The target is a UspA domain-containing protein from Mollusca.

Target sequence: MARADASRVVALAIDESEHSDNAFHWYCDHIHKHGDYLLLIHIPESYDFTMASPAVVEQLLKELEERVDNLEKKYRDRLLNKRISGKFRTACGKPGEKIVSIAREEGATLIITGTRGLGKFRRTIMGSVSDYIVHHASVPVLVCRWKQKDDTKS

Starting minibinder: QKRSARRLMFFQSFMEQQYEFLVRKIEEPEDEEEAEELMEMIEDFAESYAAMMRRFRRALKKEEEQ

Structure prediction before any mutation:
């Protein structure tokens, strides 16, 4: 199940959010084609480390490593359960730039990214990453919008 | 991708961010006491970085000896 044998490489930007959960399931249900290779890309968010001691920085590093390892395991288990070939990539840097560069490096022909819907609350972080990818990618980009469940009928 | 390389990448990113913050703060310290505290913090981070790099070199060497 090597990438070189895949008929299409699809990049999917992921994190720990429900937007990523929704984007993954939407790919599986509506986009997936037999022979796809799914490239899962996670770029950890940058934290503000103002005035942190070396000991605190080391602790934060350990916590970051654990979070990334857990996210990788979660999605590797998901790939196995869905019988989808793929791999996990992570890097540090500006998320939009790194997602586009990794997708190009790995030969992706489609980039899927999630963003939070315009419900009662807005989150601009995923919006700015999605905006960067749309403007700078050299392949089709699917921005998977997800309507927040807002049951106002009851 | 090797786990030691990933850990090194995260460590470098953390230390770069902290270093950039400290450099910006030392350009406009509140007073000389804060400037001295910032210099001590920079020295502490330099020592921690060196120690961490030695740990990562040992880990990479051990993985190659398997």
């Amino acid at each position: 199940m090597a990438r070189a044998d895949a008929s299409r490489v699809v990049a999917l930007a992921i994190d720990e959010s429900e937007h990523s959960d929704n984007a993954f399931h939407w790919y599986c249900d509506h986009i997936h084609k037999h022979g796809d290779y799914l490239l899962l890309i996670h770029i950890p968010e940058s934290y503000d480390f103002t005035m942190a001691s070396p000991a605190v920085v080391e602790q934060l590093l350990k916590e970051l490593e654990e979070r990334v390892d857990n996210l990788e395991k979660k999605y590797r288990d998901r790939l196995l359960n869905k019988r989808i070939s793929g791999k996990f990539r992570t890097a540090c840097g500006k998320p939009g730039e790194k997602i586009v560069s990794i997708a190009r490096e790995e030969g992706a022909t489609l980039i899927i990214t999630g963003t939070r819907g315009l419900g009662k609350f807005r989150r601009t972080i995923m919006g700015s990453v999605s905006d960067y990818i749309v403007h700078h990618a050299s392949v089709p980009v699917l921005v998977c919008r997800w309507k927040q469940k807002d049951d106002t009928k009851s | 991708q090797k786990r030691s390389a990933r850990r090194l990448m995260f460590f470098q990113s953390f230390m770069e961010q902290q270093y950039e913050f400290l450099v910006r703060k030392i350009e406009e310290p509140e007073d000389e006491e804060e400037a001295e505290e910032l210099m001590e913090m920079i020295e502490d981070f330099a020592e921690s970085y060196a120690a961490m790099m030695r740990r990562f070199r040992r880990a990479l060497k051990k993985e190659e000896e398997q």

Every structure and binding outcome here is a computer prediction, not a measurement.

## Variant 1

R6A and F10L, both in the binder's first helix, give a predicted loss against the starting design, which remains the template. Arg6 forms salt bridges with the target's Asp69 and Glu72, while Phe10 fills a hydrophobic patch including target Pro44, Leu64 and Val68. The variant cannot be placed reliably, and either the missing charge or the smaller side chain could be responsible.

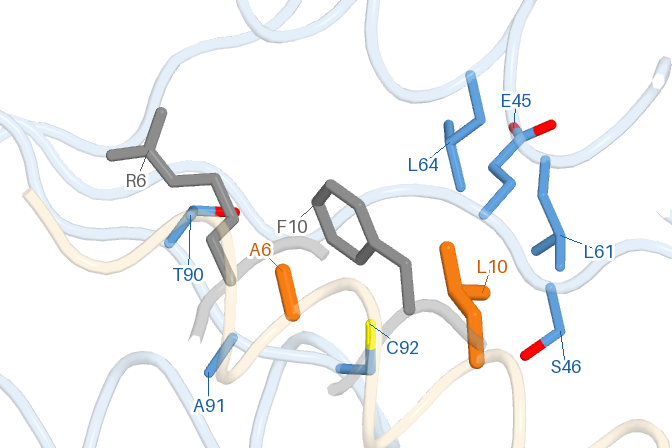
F10L and R6A near target Leu61, Leu64, Thr90 and Cys92, with old side chains gray, new ones orange and target residues blue. Only one of the repeated predictions is pictured each time, with dashes for its possible hydrogen bonds; the description keeps to bonds found in a majority of the models.

## Variant 2

With R7M and F56L, predicted affinity rises, and this becomes the template. Arg7 lies against the target's Glu65. Met7 keeps that contact and adds target Leu61 and Lys62, a surface that plausibly suits a flexible, nonpolar chain. Position 56, in the second helix, makes no lasting contact either way.

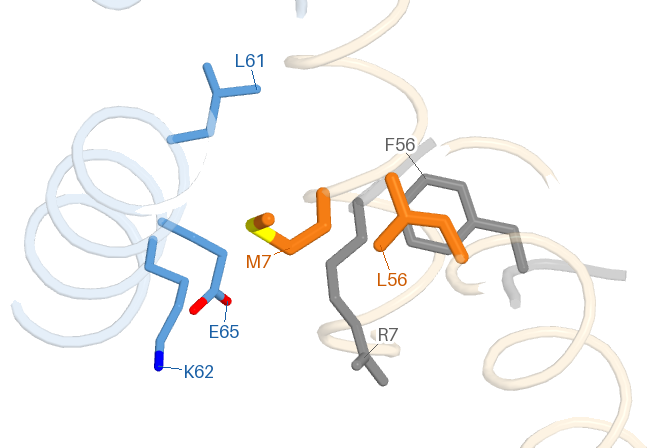
R7M and F56L, with target Leu61, Lys62 and Glu65.

## Variant 3

F14M, M41Q and S48N leave predicted affinity about level, so the template stays. The binder shifts, and Met14 reaches the target's Ser46, Tyr47 and Phe49 loop, whereas Phe14 touches target Val57. Positions 41 and 48 let go of target Met51 and Pro54, perhaps cancelling any benefit.

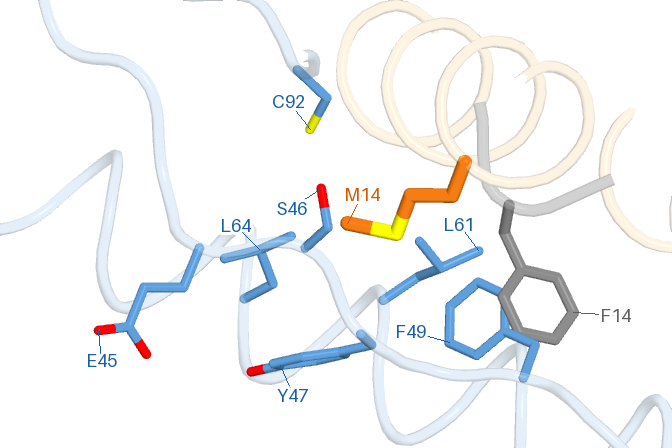
F14M beside target Ser46, Tyr47 and Phe49.

## Variant 4

The variant with R3E, Y49V and R55A is expected to be a weaker binder and is dropped. It has no dependable pose. The substitutions remove salt bridges to the target's Glu65 and Glu58, and shorten the side chain resting on target Pro54 and Val57. Glu3 may also be repelled by its acidic surroundings.

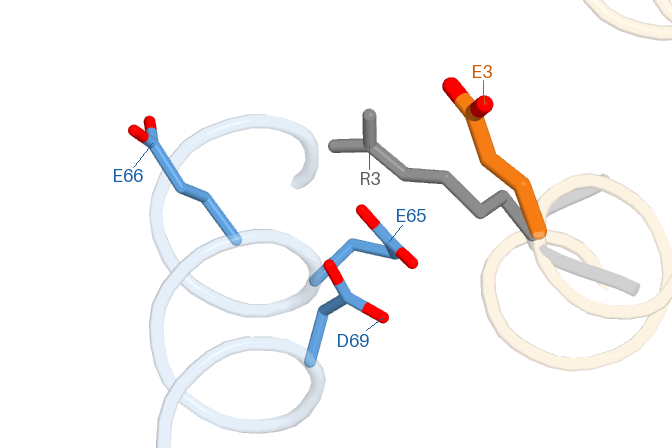
R3E near target Glu65, Glu66 and Asp69.

## Variant 5

F21A, S48N and Y49S have little predicted effect and are not kept. Ala21 gives up the target's Phe49, Ser49 gives up target Pro54 and Val57, and Asn48 only grazes target Thr50. As the binder shifts, its Phe11 and Phe14 find new contacts, which may compensate for the two lost rings.

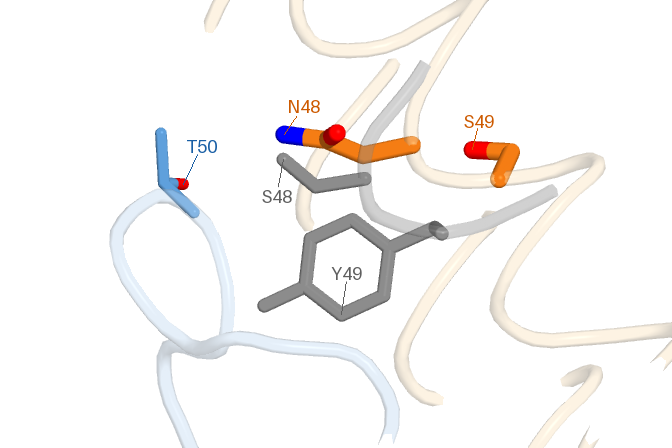
Y49S and S48N near target Thr50, with the old binder laid onto the new pose.

## Variant 6

Combining F14M, Q18N and F21A yields a predicted gain and a new template. The binder shifts, and Met14 nestles among the target's Ser46, Tyr47, Phe49, Leu64 and Cys92. Gln18's hydrogen bond to the backbone of target Thr50 gives way to bonds from Asn18 to the backbone of target Tyr47 and Phe49. Ala21 loses contact.

F14M and F21A have each appeared in a neutral variant, so the shorter amide's fit to this loop may matter, though Q18N is not tested alone.

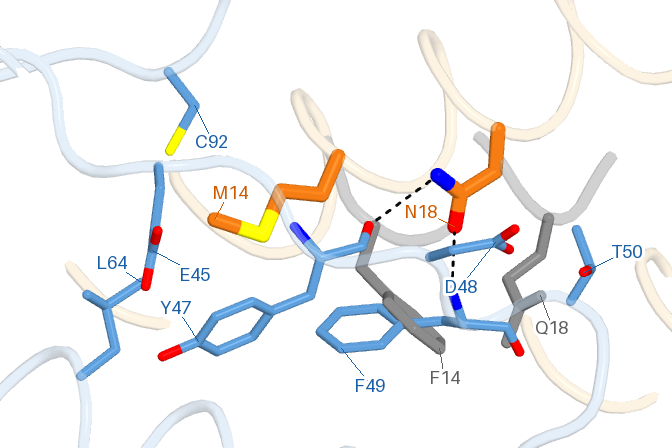
F14M and Q18N against target Tyr47, Asp48, Phe49, Thr50, Leu64 and Cys92.

## Variant 7

Predicted affinity falls sharply with R3I, Q17Y and S48E, and the template stands. No convincing complex emerges. Ile3 cannot keep Arg3's salt bridge to the target's Glu65, and a tyrosine may be too bulky where Gln17 hydrogen-bonds to target Ser46. Glu48 adds a charge at a position with no stable contact.

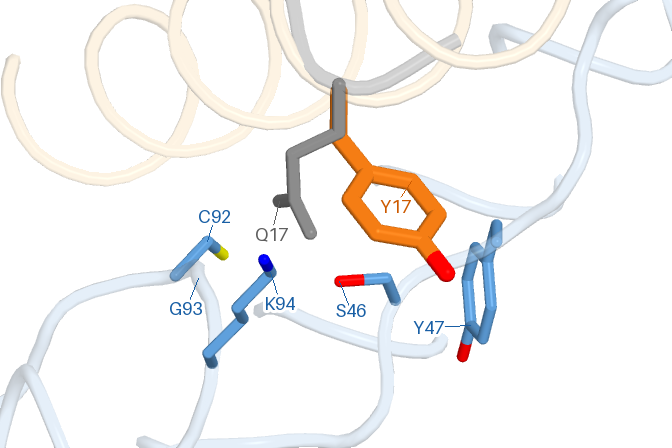
Q17Y near target Ser46, Tyr47, Cys92, Gly93 and Lys94.

## Variant 8

For M9F and Q17E the predicted effect is positive, and both carry forward. Phe9 keeps Met9's contact with the target's Ala91 but loses target Thr90. Glu17 retains the hydrogen bond to target Ser46 and adds one to the backbone of target Gly93. A carboxylate is a good acceptor, which could explain the gain.

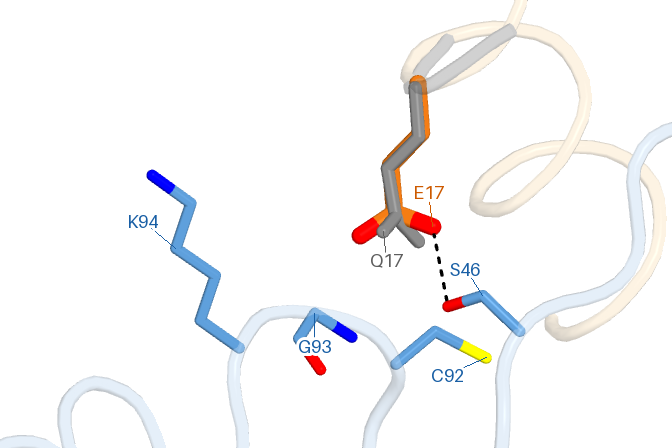
Q17E beside target Ser46, Cys92, Gly93 and Lys94.

## Variant 9

R3P with M52T brings a predicted loss, leaving the template unchanged. Pro3 only brushes the target's Glu65, without Arg3's salt bridge, and the binder's Lys2 loses its pairing with target Glu72. Thr52 touches target Pro54 and Val57 as Met52 does. In this template, the cost may lie at the start of the first helix.

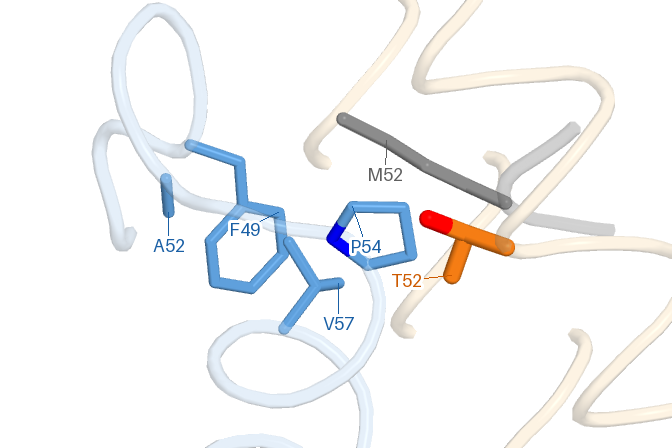
M52T near target Phe49, Ala52, Pro54 and Val57.

## Variant 10

R3P, D44N and S48N are expected to make a much weaker binder and are set aside. Pro3 loses the target's Glu65 altogether. Yet Asn44 and Asn48, at previously idle positions, both hydrogen-bond to the backbone of target Phe49 and Ala52. The contacts do not explain so large a drop, and extra hydrogen bonds evidently guarantee nothing.

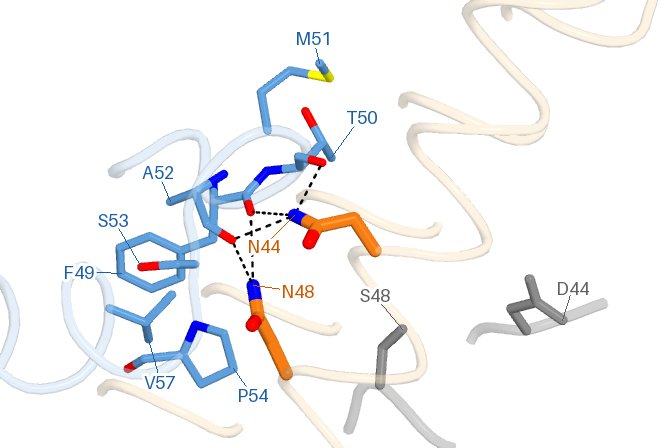
S48N and D44N along the target's Phe49 to Pro54 stretch.

## Variant 11

Predicted affinity rises with L8I, A51E and A59L, which join the template. Glu51 reaches the target's Pro54, which Ala51 does not. Leu59 keeps Ala59's contact with target Glu58 using a larger side chain, and position 8 stays off the interface. Fuller packing by the second helix is a plausible cause, despite Glu17 losing its bond to target Gly93.

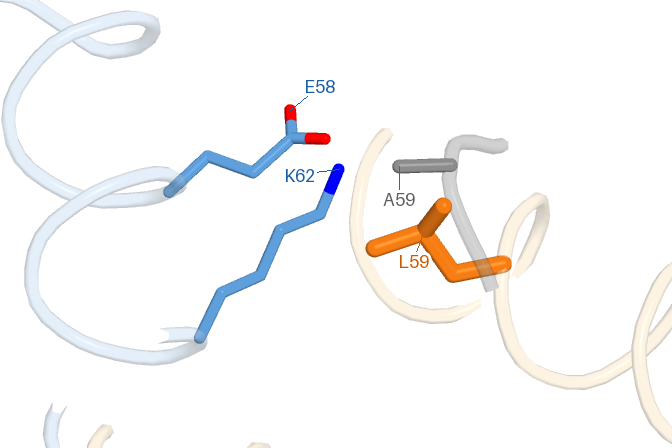
A59L beside target Glu58 and Lys62.

## Variant 12

M14L and F45M produce a large predicted loss, and neither is kept. Leu14 holds most of Met14's contacts but misses the target's Leu64, while the binder's Phe10 slips off target Pro44. Met45 gains target Thr50. Branched leucine may fit this site less well than methionine, though the contact changes look small for the outcome.

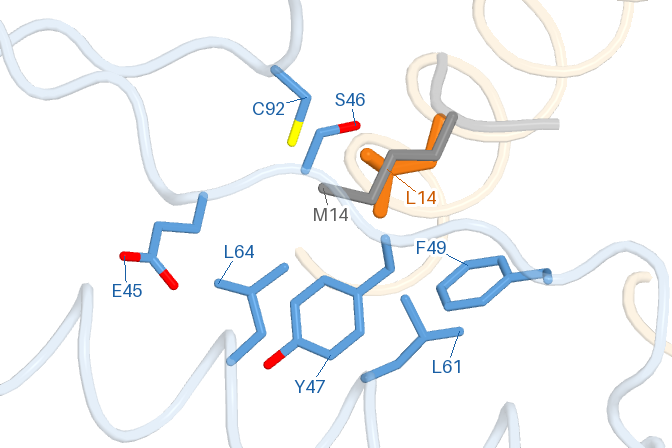
M14L among target Ser46, Tyr47, Phe49, Leu64 and Cys92.

## Variant 13

With M7D, F11H and M14F, predicted affinity falls steeply and the template is retained. The variant's placement is uncertain. Asp7 puts a negative charge where methionine lies against the target's Leu61 and Glu65. His11 is more polar than the phenylalanine that covers target Phe49, Val57 and Leu61. Phe14, tolerated earlier, may not suit the shifted pose.

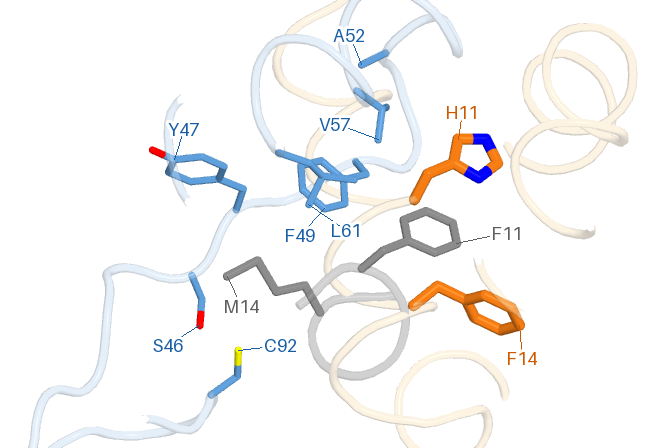
M14F and F11H near target Tyr47, Phe49, Val57 and Leu61, with the variant laid onto the earlier design's pose.

## Variant 14

The predicted effect of F9V, F11I and R55N is strongly negative, so all are discarded. Again there is no trustworthy pose. Smaller, branched side chains replace the rings on the target's Ala91 and on its Phe49, Val57 and Leu61 patch. Asn55 cannot supply Arg55's salt bridge to target Glu58. Any of these could contribute.

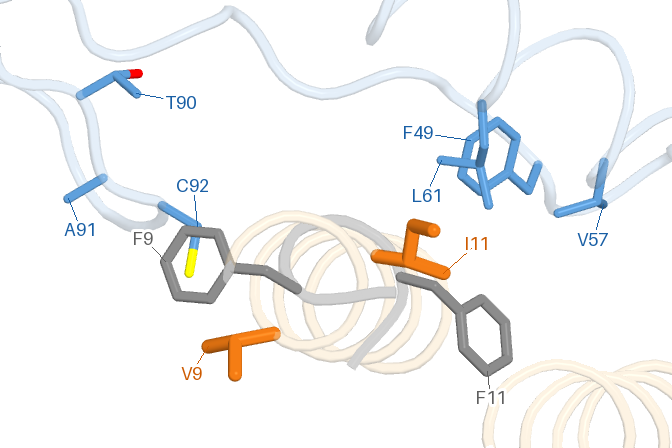
F11I and F9V near target Phe49, Val57, Leu61 and Ala91.

## Variant 15

R3P, S48N and M52T together are expected to make a stronger binder, which becomes the template. Asn48 gains the target's Pro54. Thr52 keeps target Pro54 and Val57 but releases target Glu58, and Pro3 rests on target Glu65.

Each substitution has already appeared in a predicted loss, so context seems to matter. In the template these substitutions enter, Arg3 no longer forms its salt bridge, which may make it cheaper to replace.

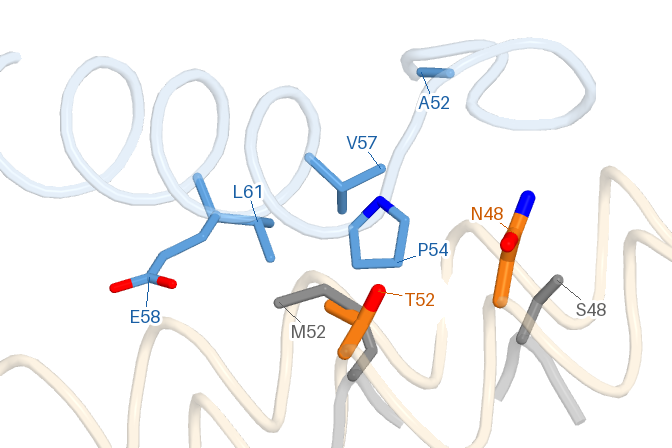
M52T and S48N near target Ala52, Pro54, Val57 and Glu58.

## Variant 16

S4A and E34L make no appreciable difference to predicted affinity, and the template stays. Neither position holds a contact with the target before or after, which fits the result.

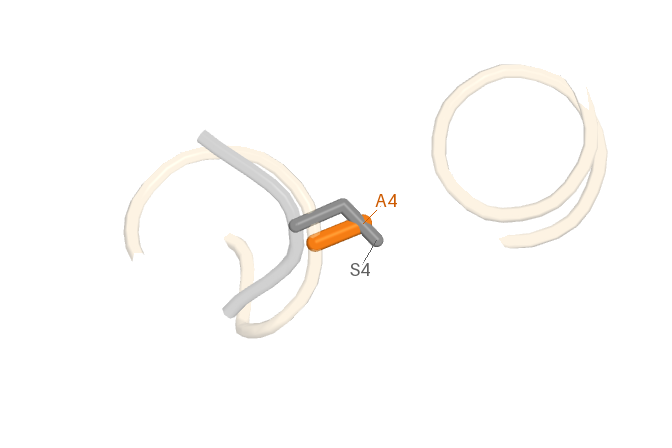
S4A, with no target residue close enough to be drawn.

## Variant 17

S13G, A35K, Y49S and K61R deliver a predicted gain and are adopted. Gly13 only skims the target's Cys92, which Ser13 packs against, and the other positions remain off the interface. Meanwhile, the binder's Phe45 gains target Phe49 and Thr50, and its Asn18 regains target Thr50. The benefit may be indirect, through better seating on that loop.

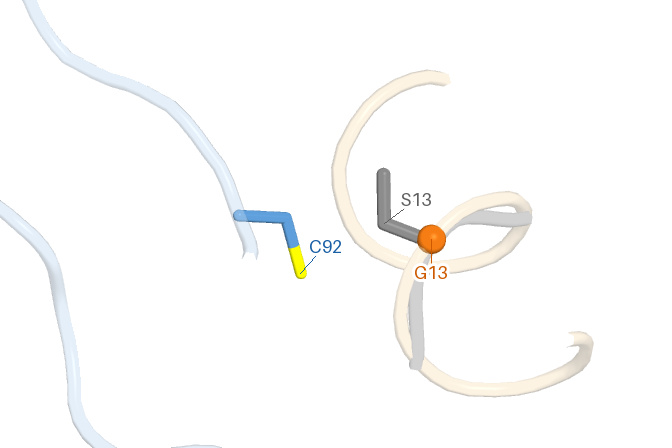
S13G beside target Cys92.

## Variant 18

Predicted affinity falls a long way with F11Y, L22I and E51P, so the template is unchanged. The contacts do not show why: Tyr11 still meets the target's Phe49, Val57 and Leu61, Ile22 its Thr50, and Pro51 its Pro54. A hydroxyl may be unwelcome in the hydrophobic patch, or proline may strain the second helix.

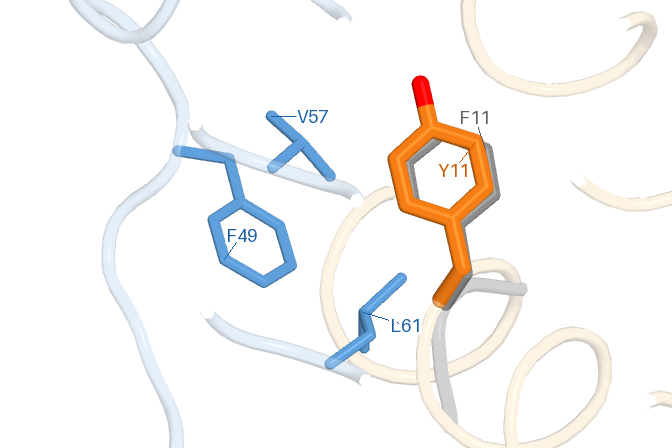
F11Y against target Phe49, Val57 and Leu61.

## Variant 19

M7D, F11W, L22N and R55Y lead to a large predicted loss and are rejected. The model finds no reliable arrangement. Asp7 again risks repulsion from the target's Glu65, and Trp11 may crowd the patch around target Val57. Asn22 replaces a nonpolar contact with target Thr50, while Tyr55 lacks the charge to pair with target Glu58.

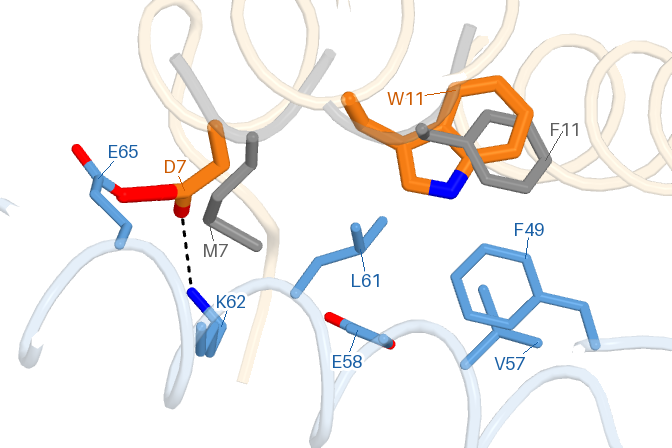
F11W and M7D near target Phe49, Val57, Leu61, Lys62 and Glu65.

## What the target wants

Variant 17 is the best design overall, with a confidently modelled interface and much stronger predicted binding than the starting minibinder.

Final sequence: QKPSARMIFFFQGMMEENYEALVRKIEEPEDEEEKEELMEMIEDFAENSAETMRRLRRLLRKEEEQ

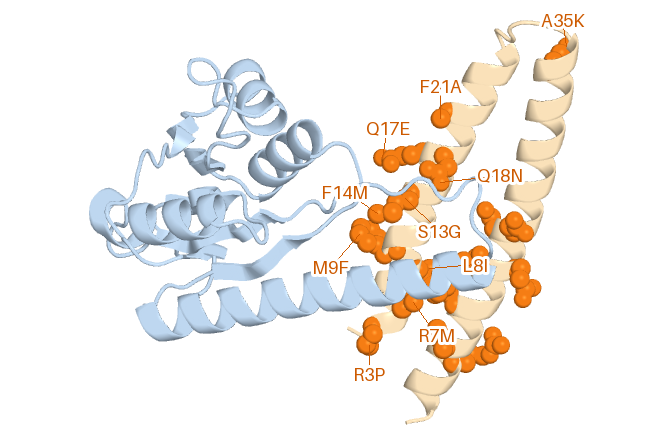
The final complex, with the target pale blue, the binder pale orange and side chains that differ from the start shown as orange spheres.

The predictions favor a nonpolar face on the binder's first helix. Met7 lies along the target's Leu61, Lys62 and Glu65. Phe10 covers target Pro44, Leu64 and Val68, and Phe11 covers target Phe49, Val57 and Leu61. Flexible Met14 fits between the target's Tyr47 loop and its Cys92. Short polar side chains suit that loop, with Glu17 bonding to target Ser46 and Asn18 to the backbone.

The favored design also keeps positive charges facing target acids, pairing Arg6 with the target's Glu72 and Arg55 with its Glu58. On the binder's second helix, Phe45 rests on target Phe49 and Thr50, while Asn48, Glu51 and Thr52 gather around target Pro54. The binder's aromatic rings at 21 and 49 appear dispensable.

The predictions argue against replacing Phe11 or Arg55, shrinking Arg6 and Phe10 together, or putting acids at binder positions 3 and 7. They also caution against leucine at 14, tyrosine at 17 and proline at 51. All of these changes come with other substitutions, so each is a warning about a likely cause rather than an isolated effect.